# Substitutions in a minibinder against a plant PUA domain protein

The target was a PUA domain-containing protein from Mesangiospermae, possibly a single domain of it.

Target sequence: MQICAARLIRSLPHPSHSPTISTTTTLEHIASTRTGVAKVVLKKGKTQLFRDGSPMVYSGAVDRIIGRPPPRTGDAVLVADGTEKPIGWGMYNSVSMFCVRLMQLEEEAARDPLFALNMEKLLERRIDEAIELRRSLGLPSAFTNAYRLVNSEGDRLSGLIVDVFGDSAVVASSAAWVEKYKPEIESFIGRIAGINHIKWRPSIDILKEEGIDLPELKESLTSPSLERVKVLENGISYAISLEGQKTGFYADQRENRQFISSISENQNVLDVCCYSGGFALNAAHAGAKDVIGIDTSLPALELAKENVHLNNLDPGRISFLRRDATEFMKGALLENKSWDLVILDPQN

Starting design, an 87-residue minibinder: SILLIFKRRDDDDVLPIIFRDRGVTFLIRIERDDSDGENTFKLNIEIYDDNDDDSRRFKFRSPFEFDFDDELAELIFLAVRLVLNRR

Co-folded model of the target and the binder:
């Protein structure tokens, strides 16, 4: 789905930066103290996109790669303009259409040279910053212990998502560099007070596009033992699966669930494609008159009903139906039914 | 993912659609159009920006004329009708 106006909010023009007076950039200097740092040279006219903050260099923007031996997937590389002057550095991928995930531009590297071309130190620093940001927003709290700790490009760690569920962290890996630094990531996450368990969740199909062919986890895939945890979000209890995606509980929807609560009092509510009932539960908890959730996934609806009981909600006021969304809504319209509030969270 | 919210208003036929994408809230107003004798709806999309209060209006007779795939457009149409349905 395409939302035309959202792009305008993020694309404000920036003033051109002044060139440094030095003939050698900070990144050139640091790279010269190391063996074999390759340089990805951009095509004429492509440099400004990445100076403006686009986080991933696509292969069509690359003119040539300089380095003997050639860089391998997972190597830190320089990214340079057409005169071969570095503009930044990032993590290289030899097979992906996004061949460099940018980590620092030259301006940042000049301010923070200890981290330049040093992914382990940069990773630790940025995980710590992500933790502190969440703490400044009040996460976790007595009422919320399920939240997204690291949000990929949003925390400048493209390809890494970390979700916290009580005392468990689930690490979703979507990049080859993330797989390369798995021991370091687990170490840094494991230092967080209150985290006792870390589950690594590689995105098999996405990682295949990054040239990482992970064996399927035979015991997990052939005989999955869905590990359930009880978590809190805005004072509402959820039983969730750490496999996550089958339950419909997405940690990044916390603000939207809060918004639903704020508009549901005394409303008749229809939650379309409700999955495990996150929005429906919030509506009922906030005092909705009646809530109906519809979904086709029987395992998700079983979780939704469990969550009703966990919160002592009246099952006479919140119910879940296994129905096709289009079929249900067409039938309801023919029966002259109506609702005060309809929630549609389509999952394509 | 995108969340679409259809909420009835007590005091007019205009139905604001609220949808949220990555923390940004968009307002969509739906108005009944009786000009051709059919019970049809126009979509007006107002985009809220904290630093710029511009709104853009795209007027369509149905969600099928907006830039959604056909399956989503049908669900939007049905949701609108269920909120506007009166007895």
């Amino acid at each position: 789905m395409q939302i035309c106006a959202a792009r305008l909010i993020r694309s404000l023009p920036h003033p051109s930066h002044s060139p440094t007076i030095s003939t050698t950039t900070t990144l050139e200097h640091i790279a010269s103290t190391r063996t074999g740092v390759a340089k990805v040279v951009l095509k004429k006219g492509k440099t400004q996109l990445f100076r403006d903050g686009s986080p991933m260099v696509y292969s069509g923007a690359v003119d040539r790669i300089i380095g003997r031996p050639p860089p391998r997937t997972g190597d830190a590389v320089l990214v340079a303009d057409g005169t071969e002057k570095p503009i930044g550095w990032g993590m290289y991928n030899s097979v992906s259409m996004f061949c460099v995930r940018l980590m620092q531009l030259e301006e940042e590297a000049a301010r923070d040279p200890l981290f330049a071309l040093n992914m382990e130190k940069l990773l630790e620093r940025r995980i710590d910053e992500a933790i502190e940001l969440r703490r400044s927003l009040g996460l976790p709290s007595a009422f919320t212990n399920a939240y997204r700790l690291v949000n990929s490009e949003g925390d400048r760690l493209s390809g890494l998502i970390v979700d916290v569920f009580g005392d468990s962290a689930v690490v979703a890996s979507s990049a080859a560099w993330v797989e390369k630094y798995k021991p370091e990531i687990e170490s840094f996450i494991g230092r967080i007070a209150g985290i006792n368990h870390i589950k690594w969740r590689p995105s098999i199909d996405i990682l295949k596009e990054e040239g990482i062919d992970l064996p399927e986890l035979k015991e997990s895939l052939t005989s999955p033992s869905l590990e359930r945890v009880k978590v809190l979000e805005n004072g509402i209890s959820y039983a969730i699966s750490l496999e996550g995606q089958k339950t419909g509980f997405y940690a990044d929807q916390r603000e939207n669930r809060q918004f639903i609560s704020s508009i549901s009092e005394n409303q008749n509510v229809l939650d379309v494609c409700c999955y495990s009932g996150g929005f429906a539960l919030n509506a009922a908890h906030a005092g909705a008159k009646d809530v109906i959730g519809i979904d086709t996934s029987l395992p998700a609806l079983e979780l939704a009903k469990e969550n009703v009981h966990l919160n002592n909600l009246d099952p006479g006021r919140i119910s879940f139906l296994r129905r096709d969304a289009t079929e249900f809504m067409k039938g309801a319209l023919l029966e002259n039914k109506s609702w005060d509030l309809v929630i549609l969270d389509p999952q394509n | 993912s995108i969340l679409l919210i259809f909420k009835r208003r007590d005091d007019d036929d205009v139905l604001p659609i609220i949808f949220r994408d990555r923390g940004v809230t968009f307002l969509i107003r739906i108005e009944r159009d009786d000009s051709d004798g059919e019970n049809t709806f126009k979509l007006n999309i107002e985009i809220y920006d904290d630093n710029d209060d511009d709104s853009r209006r795209f007027k369509f007779r149905s969600p099928f004329e907006f830039d959604f795939d056909d399956e989503l457009a049908e669900l939007i149409f049905l949701a609108v009708r269920l909120v506007l349905n009166r007895r």

All structures were computed, and every binding outcome is a prediction drawn from a modeled interface, not a measurement.

The binder's first strand ran alongside a target strand, with backbone hydrogen bonds from L4, F6 and R8 to target L344, V342 and D340. Binder L3, I5, I18 and R20 met the target helix bearing N256, F259 and I260. The binder's helix laid L75, L78, A79, L82 and V83 across the target strand and a second target helix, spanning A325 to L333. This design was the first template, the running best on which each round was built and against which it was judged.

## Round 1: A79L

A79L was expected to give a weaker binder. In the binder's helix, alanine had rested on target V342, and leucine reached M329 and L344 as well. However, binder F6 lost its packing on V342 and L344, and K7 its hydrogen bond to target Q267. The larger side chain probably crowded an already filled space, and alanine was kept.

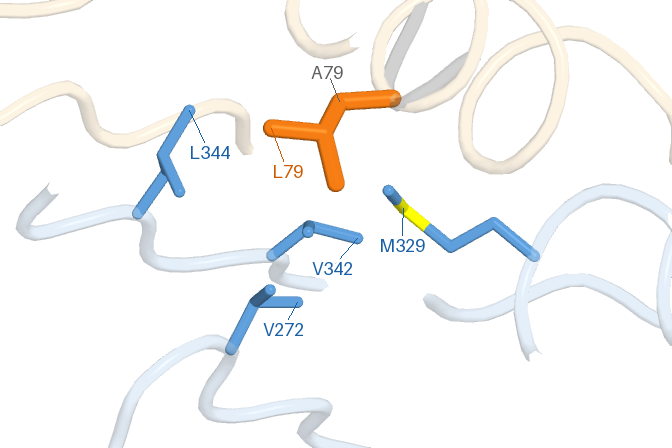
A79L beside target V272, M329, V342 and L344, with the old side chain gray, the new one orange and target residues blue. Dashes in these pictures mark polar contacts in a single prediction; the text follows the consensus of the predictions, so the two can differ.

## Round 2: R86D

R86D left predicted binding about the same. This arginine in the binder's tail had no steady partner, and aspartate only grazed target N336, which binder R87 stopped touching. Charge seemed to matter little here, and the template stood.

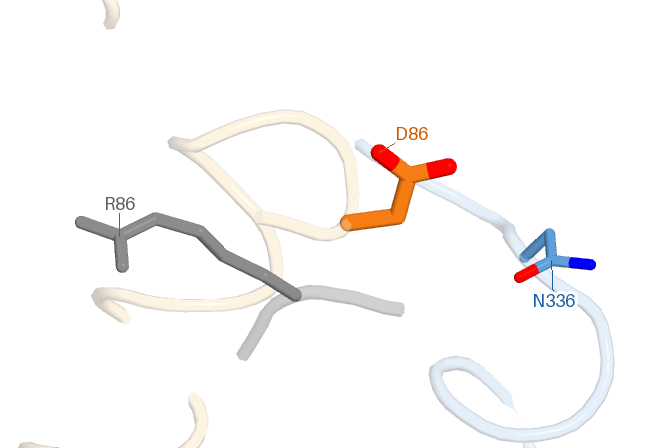
R86D near target N336, with the old binder overlaid on the new pose.

## Round 3: F26L

With F26L, the design was expected to bind much as before. Phenylalanine on the binder's third strand had only brushed target A5, and leucine made no lasting contact, so little was at stake. The substitution was set aside.

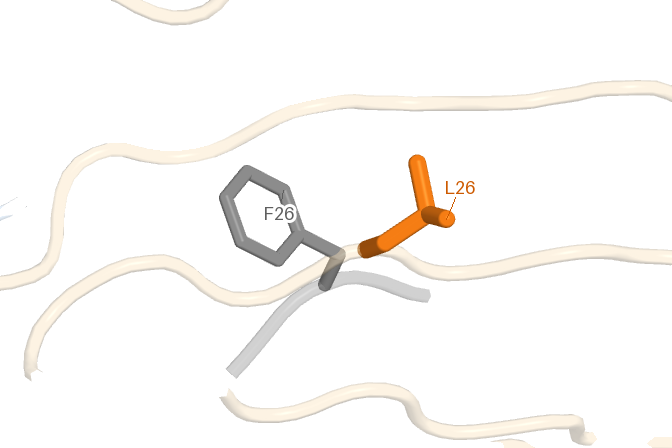
F26L with the old binder overlaid on the new pose and no target residue near enough to draw.

## Round 4: L78Q

A weaker binder was expected from L78Q. The helix leucine had lain against target T326, M329 and K330. Glutamine kept the first two and hydrogen-bonded to the T326 backbone, while binder L75 gained M329. But the packing on K330 went, as did the salt bridge from binder E74 to that lysine. A polar amide apparently suited this patch less well than leucine, which stayed.

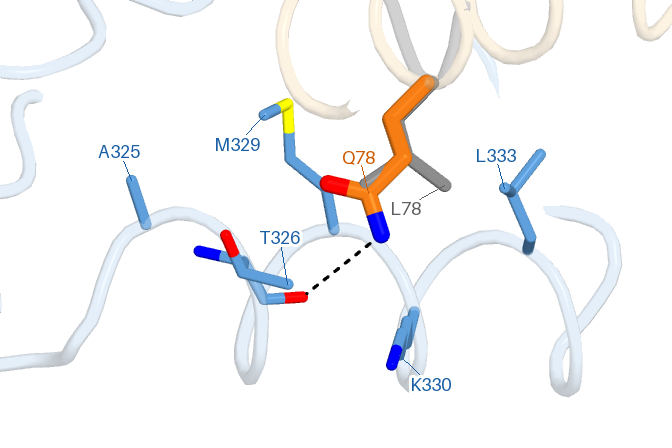
L78Q among target A325, T326, M329, K330 and L333.

## Round 5: V24K

V24K made no real difference to predicted binding and was not adopted. Neither residue at this third-strand position held a contact with the target, so the new charge had no evident partner. Binder R87 again let go of target N336.

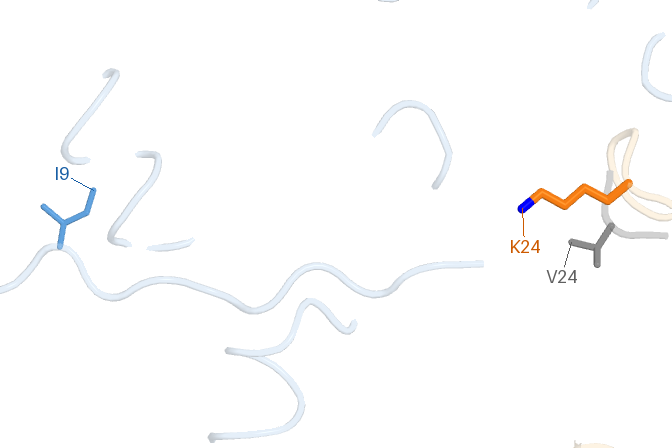
V24K near target I9.

## Round 6: K7L

The K7L variant was expected to be a comparable binder. On the first strand, lysine had touched target I263 and L341 and hydrogen-bonded to Q267. Leucine retained only L341, and binder R87 left target N336. The hydrogen bond thus looked dispensable, though lysine remained in the template.

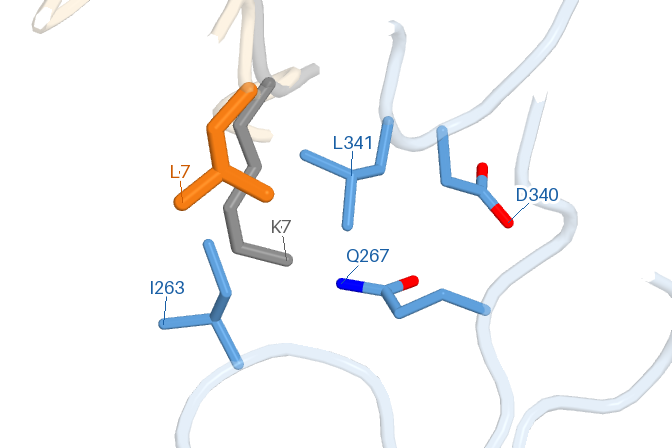
K7L with target I263, Q267, D340 and L341.

## Round 7: R81A

Predicted binding held steady with R81A. Alanine touched target L333 from the helix just as arginine had, and binder N85 joined it there while R87 lost target N336. The long, charged side chain seemed unnecessary, but its removal brought no gain and was not carried forward.

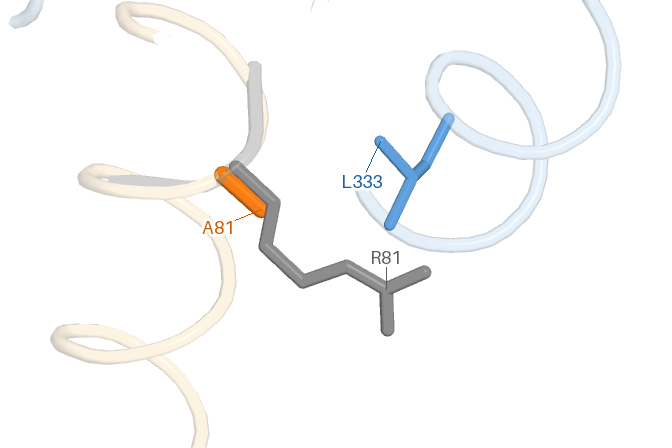
R81A beside target L333.

## Round 8: L4V

L4V was expected to make the design a weaker binder. Valine preserved the first strand's backbone hydrogen bond to target L344 but lost leucine's packing against that residue. Although valine generally suits strands, it was probably too short here, and leucine was retained.

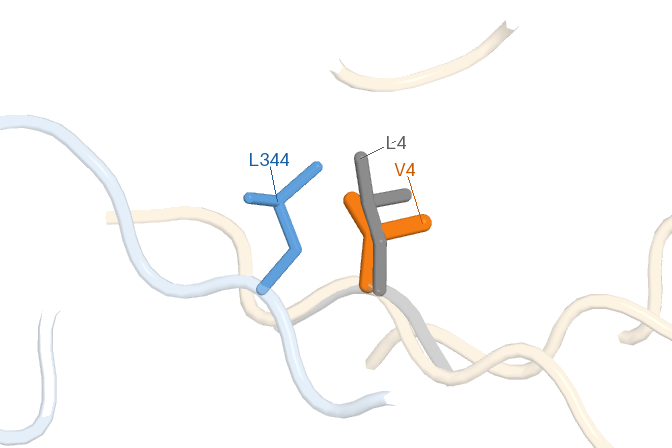
L4V beside target L344.

## Round 9: R81Y

R81Y gave a binder expected to be about as strong as the template, which was kept. Tyrosine lay on target L333, as arginine and alanine had. Such different side chains faring alike suggested a permissive edge of the interface.

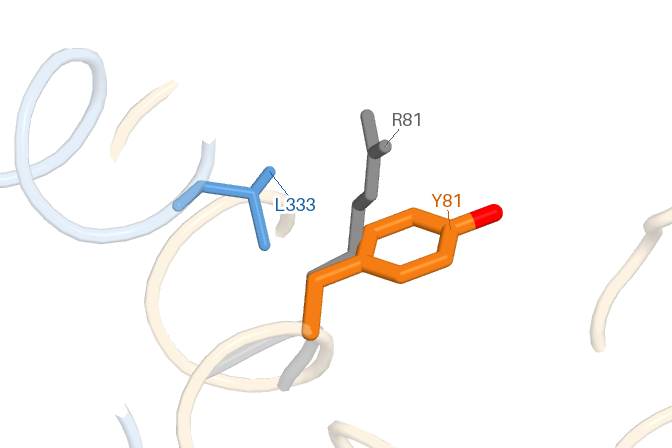
R81Y beside target L333.

## Round 10: F19Y

Little changed in predicted binding with F19Y. Neither ring engaged the target steadily from the second strand. Binder R20 lost its hydrogen bond and packing with target N256, and N85 left target N336, at no apparent cost. Phenylalanine stayed.

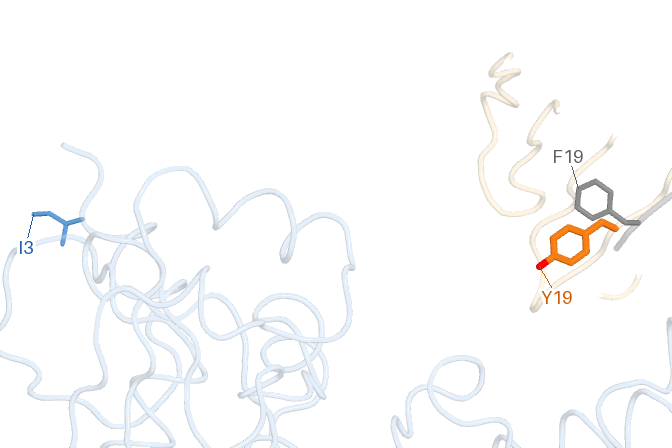
F19Y near target I3.

## Round 11: L72H

For L72H, the expectation was a weaker binder. Both leucine and histidine sat on target P346, so the contacts did not explain the decline. A polar imidazole may match proline's nonpolar ring less well than leucine does. This helix position was left as it was.

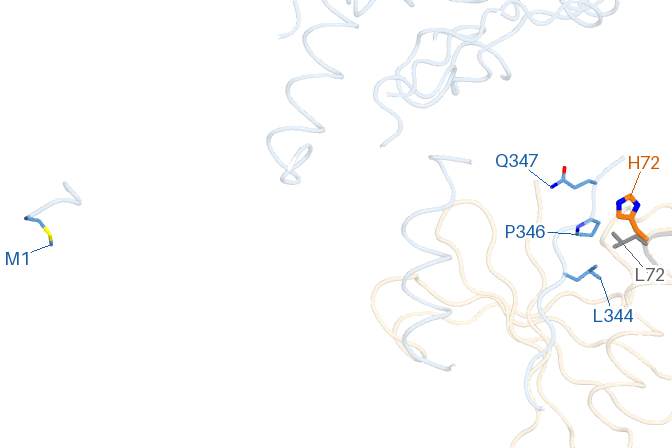
L72H with target M1, L344, P346 and Q347.

## Round 12: F26D

F26D was expected to be neither a stronger nor a weaker binder, and was not taken up. Aspartate, like leucine earlier, gave up the faint contact with target A5. Tolerance of even a charge suggested that this position contributed little to the interface.

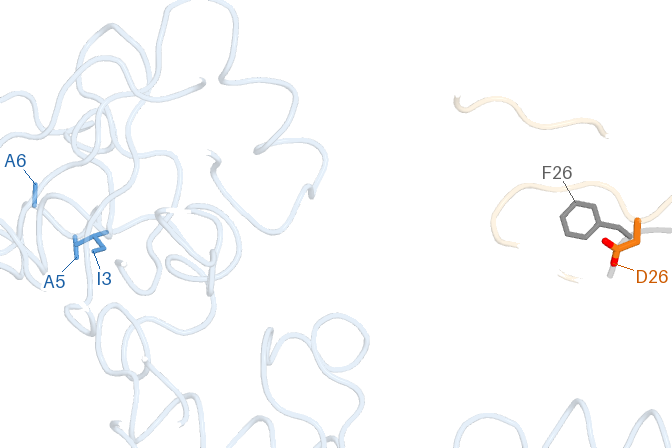
F26D near target I3, A5 and A6.

## Round 13: I47Q

After I47Q, predicted binding was essentially level. Isoleucine on the fourth strand had skimmed target A5, which glutamine did not. Elsewhere, binder I2 settled on target P346, while N85 and R87 left target N336. These shifts appeared peripheral, and the template was unchanged.

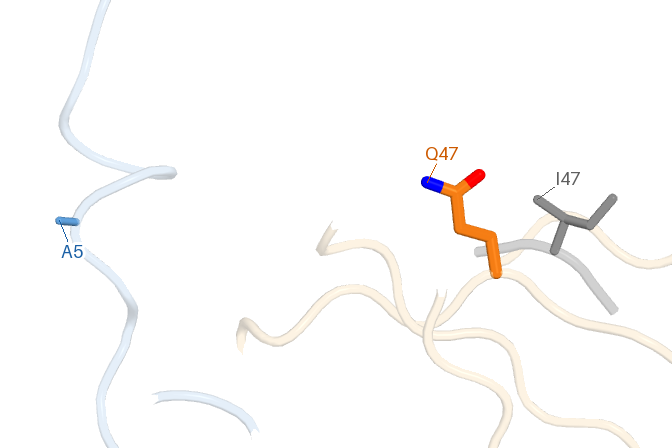
I47Q near target A5.

## Round 14: R20P

R20P was expected to produce a stronger binder. The loop arginine had hydrogen-bonded to target N256 and leaned on N256 and F259, whereas proline had no steady target contact. Binder I17 and F19 replaced I18 against F259, and I5 reached target L341. Meanwhile F6 stopped packing on target V342, and K7 lost its bond to Q267.

Proline restricts the backbone and may have repositioned the second strand, covering F259 better with nonpolar side chains. This design became the template.

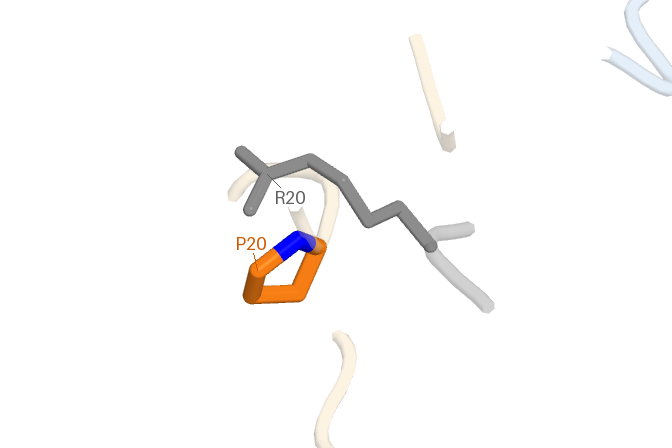
R20P with the old binder overlaid on the new pose and no target residue close enough to show.

## Round 15: R8M

Against the new template, R8M was expected to be a far weaker binder. At the end of the first strand, arginine had hydrogen-bonded to target S338 and the W339 backbone, and held D340 through packing, a backbone hydrogen bond and a salt bridge. Methionine made only glancing contact with D340.

Binder I5, A79 and N85 also lost contacts. A new salt bridge from binder R86 to D340, along with gains at K7 and L75, did not compensate. The charged, hydrogen-bonding guanidinium group probably anchored this end of the strand, a role methionine could not fill. Arginine was kept.

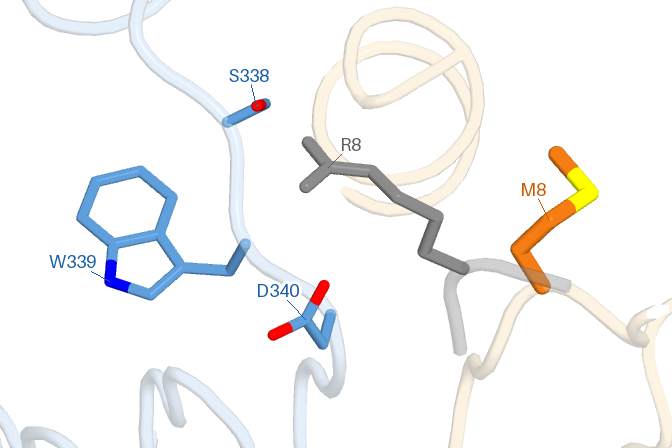
R8M with target S338, W339 and D340.

## Round 16: I2G

A stronger binder was expected from I2G, made on the R20P template. Isoleucine and glycine alike made only marginal contact with target L344, D345 and P346, so the contacts offered no explanation. Glycine may have eased strain in the loop leading into the first strand. The substitution joined the template.

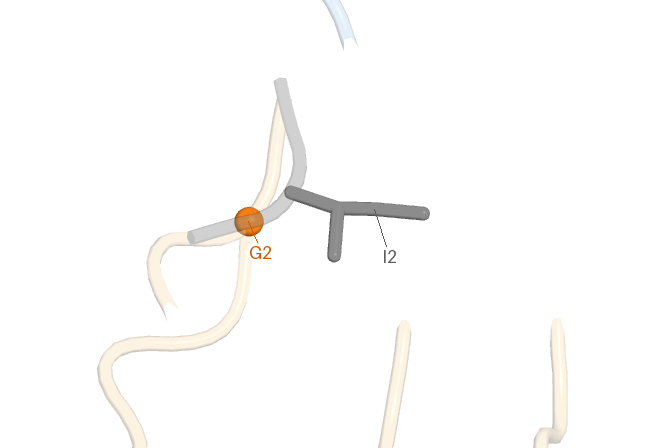
I2G, with no target residue near enough to draw.

## Round 17: F66I

F66I left the expected binding strength much the same. This binder loop position had no steady target contact with either residue, which probably explained the indifference. Phenylalanine remained.

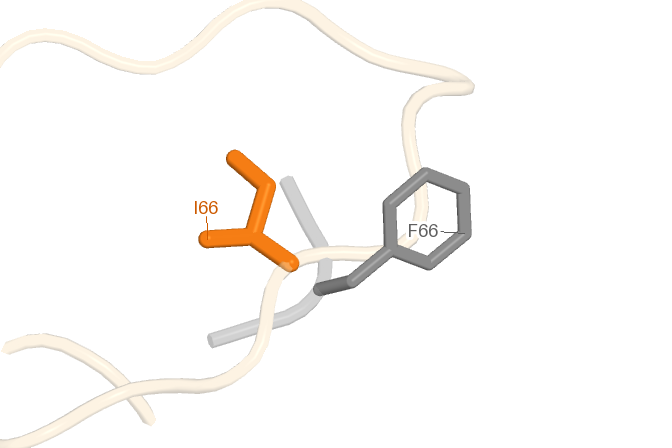
F66I, with no target residue close enough to show.

## The best design

The best design carried I2G+R20P. It was expected to be a far stronger binder than the starting design, and its interface was predicted with confidence.

Final sequence: SGLLIFKRRDDDDVLPIIFPDRGVTFLIRIERDDSDGENTFKLNIEIYDDNDDDSRRFKFRSPFEFDFDDELAELIFLAVRLVLNRR

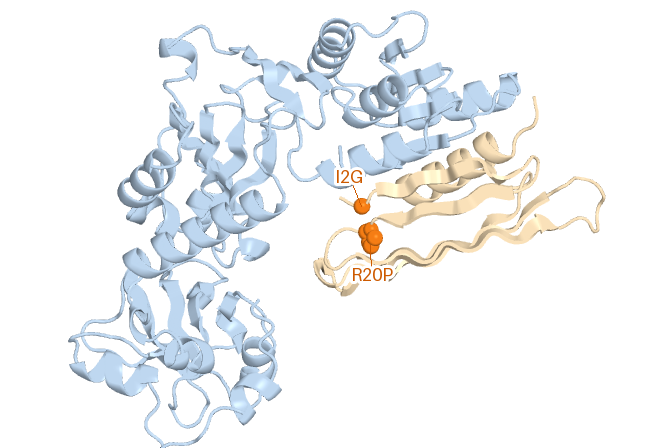
The whole final complex, with the target pale blue, the binder pale orange and side chains that differ from the start as orange spheres.

## What the target wants from a binder

The predictions favored a binder strand paired with target D340 to L344, with arginine at position 8 to engage target S338, W339 and D340, and leucine rather than valine at position 4. Nonpolar binder residues L3, I5, I17 and F19 covered the region around target F259, although their individual importance was not established.

On the binder's helix, the predictions favored leucine at 72 against target P346, leucine at 78 against T326, M329 and K330, and a small alanine at 79 over V342. Binder L75, L82, V83 and the E74 salt bridge completed this face but were never varied.

Proline at 20 and glycine at 2 improved predicted binding with little direct contact, perhaps through backbone shape. Binder positions 7, 19, 24, 26, 47, 66, 81 and 86 tolerated the substitutions tried. The changes to avoid, by these predictions, were polar residues at 72 or 78, extra bulk at 79, a shorter side chain at 4 and, above all, loss of the arginine at 8.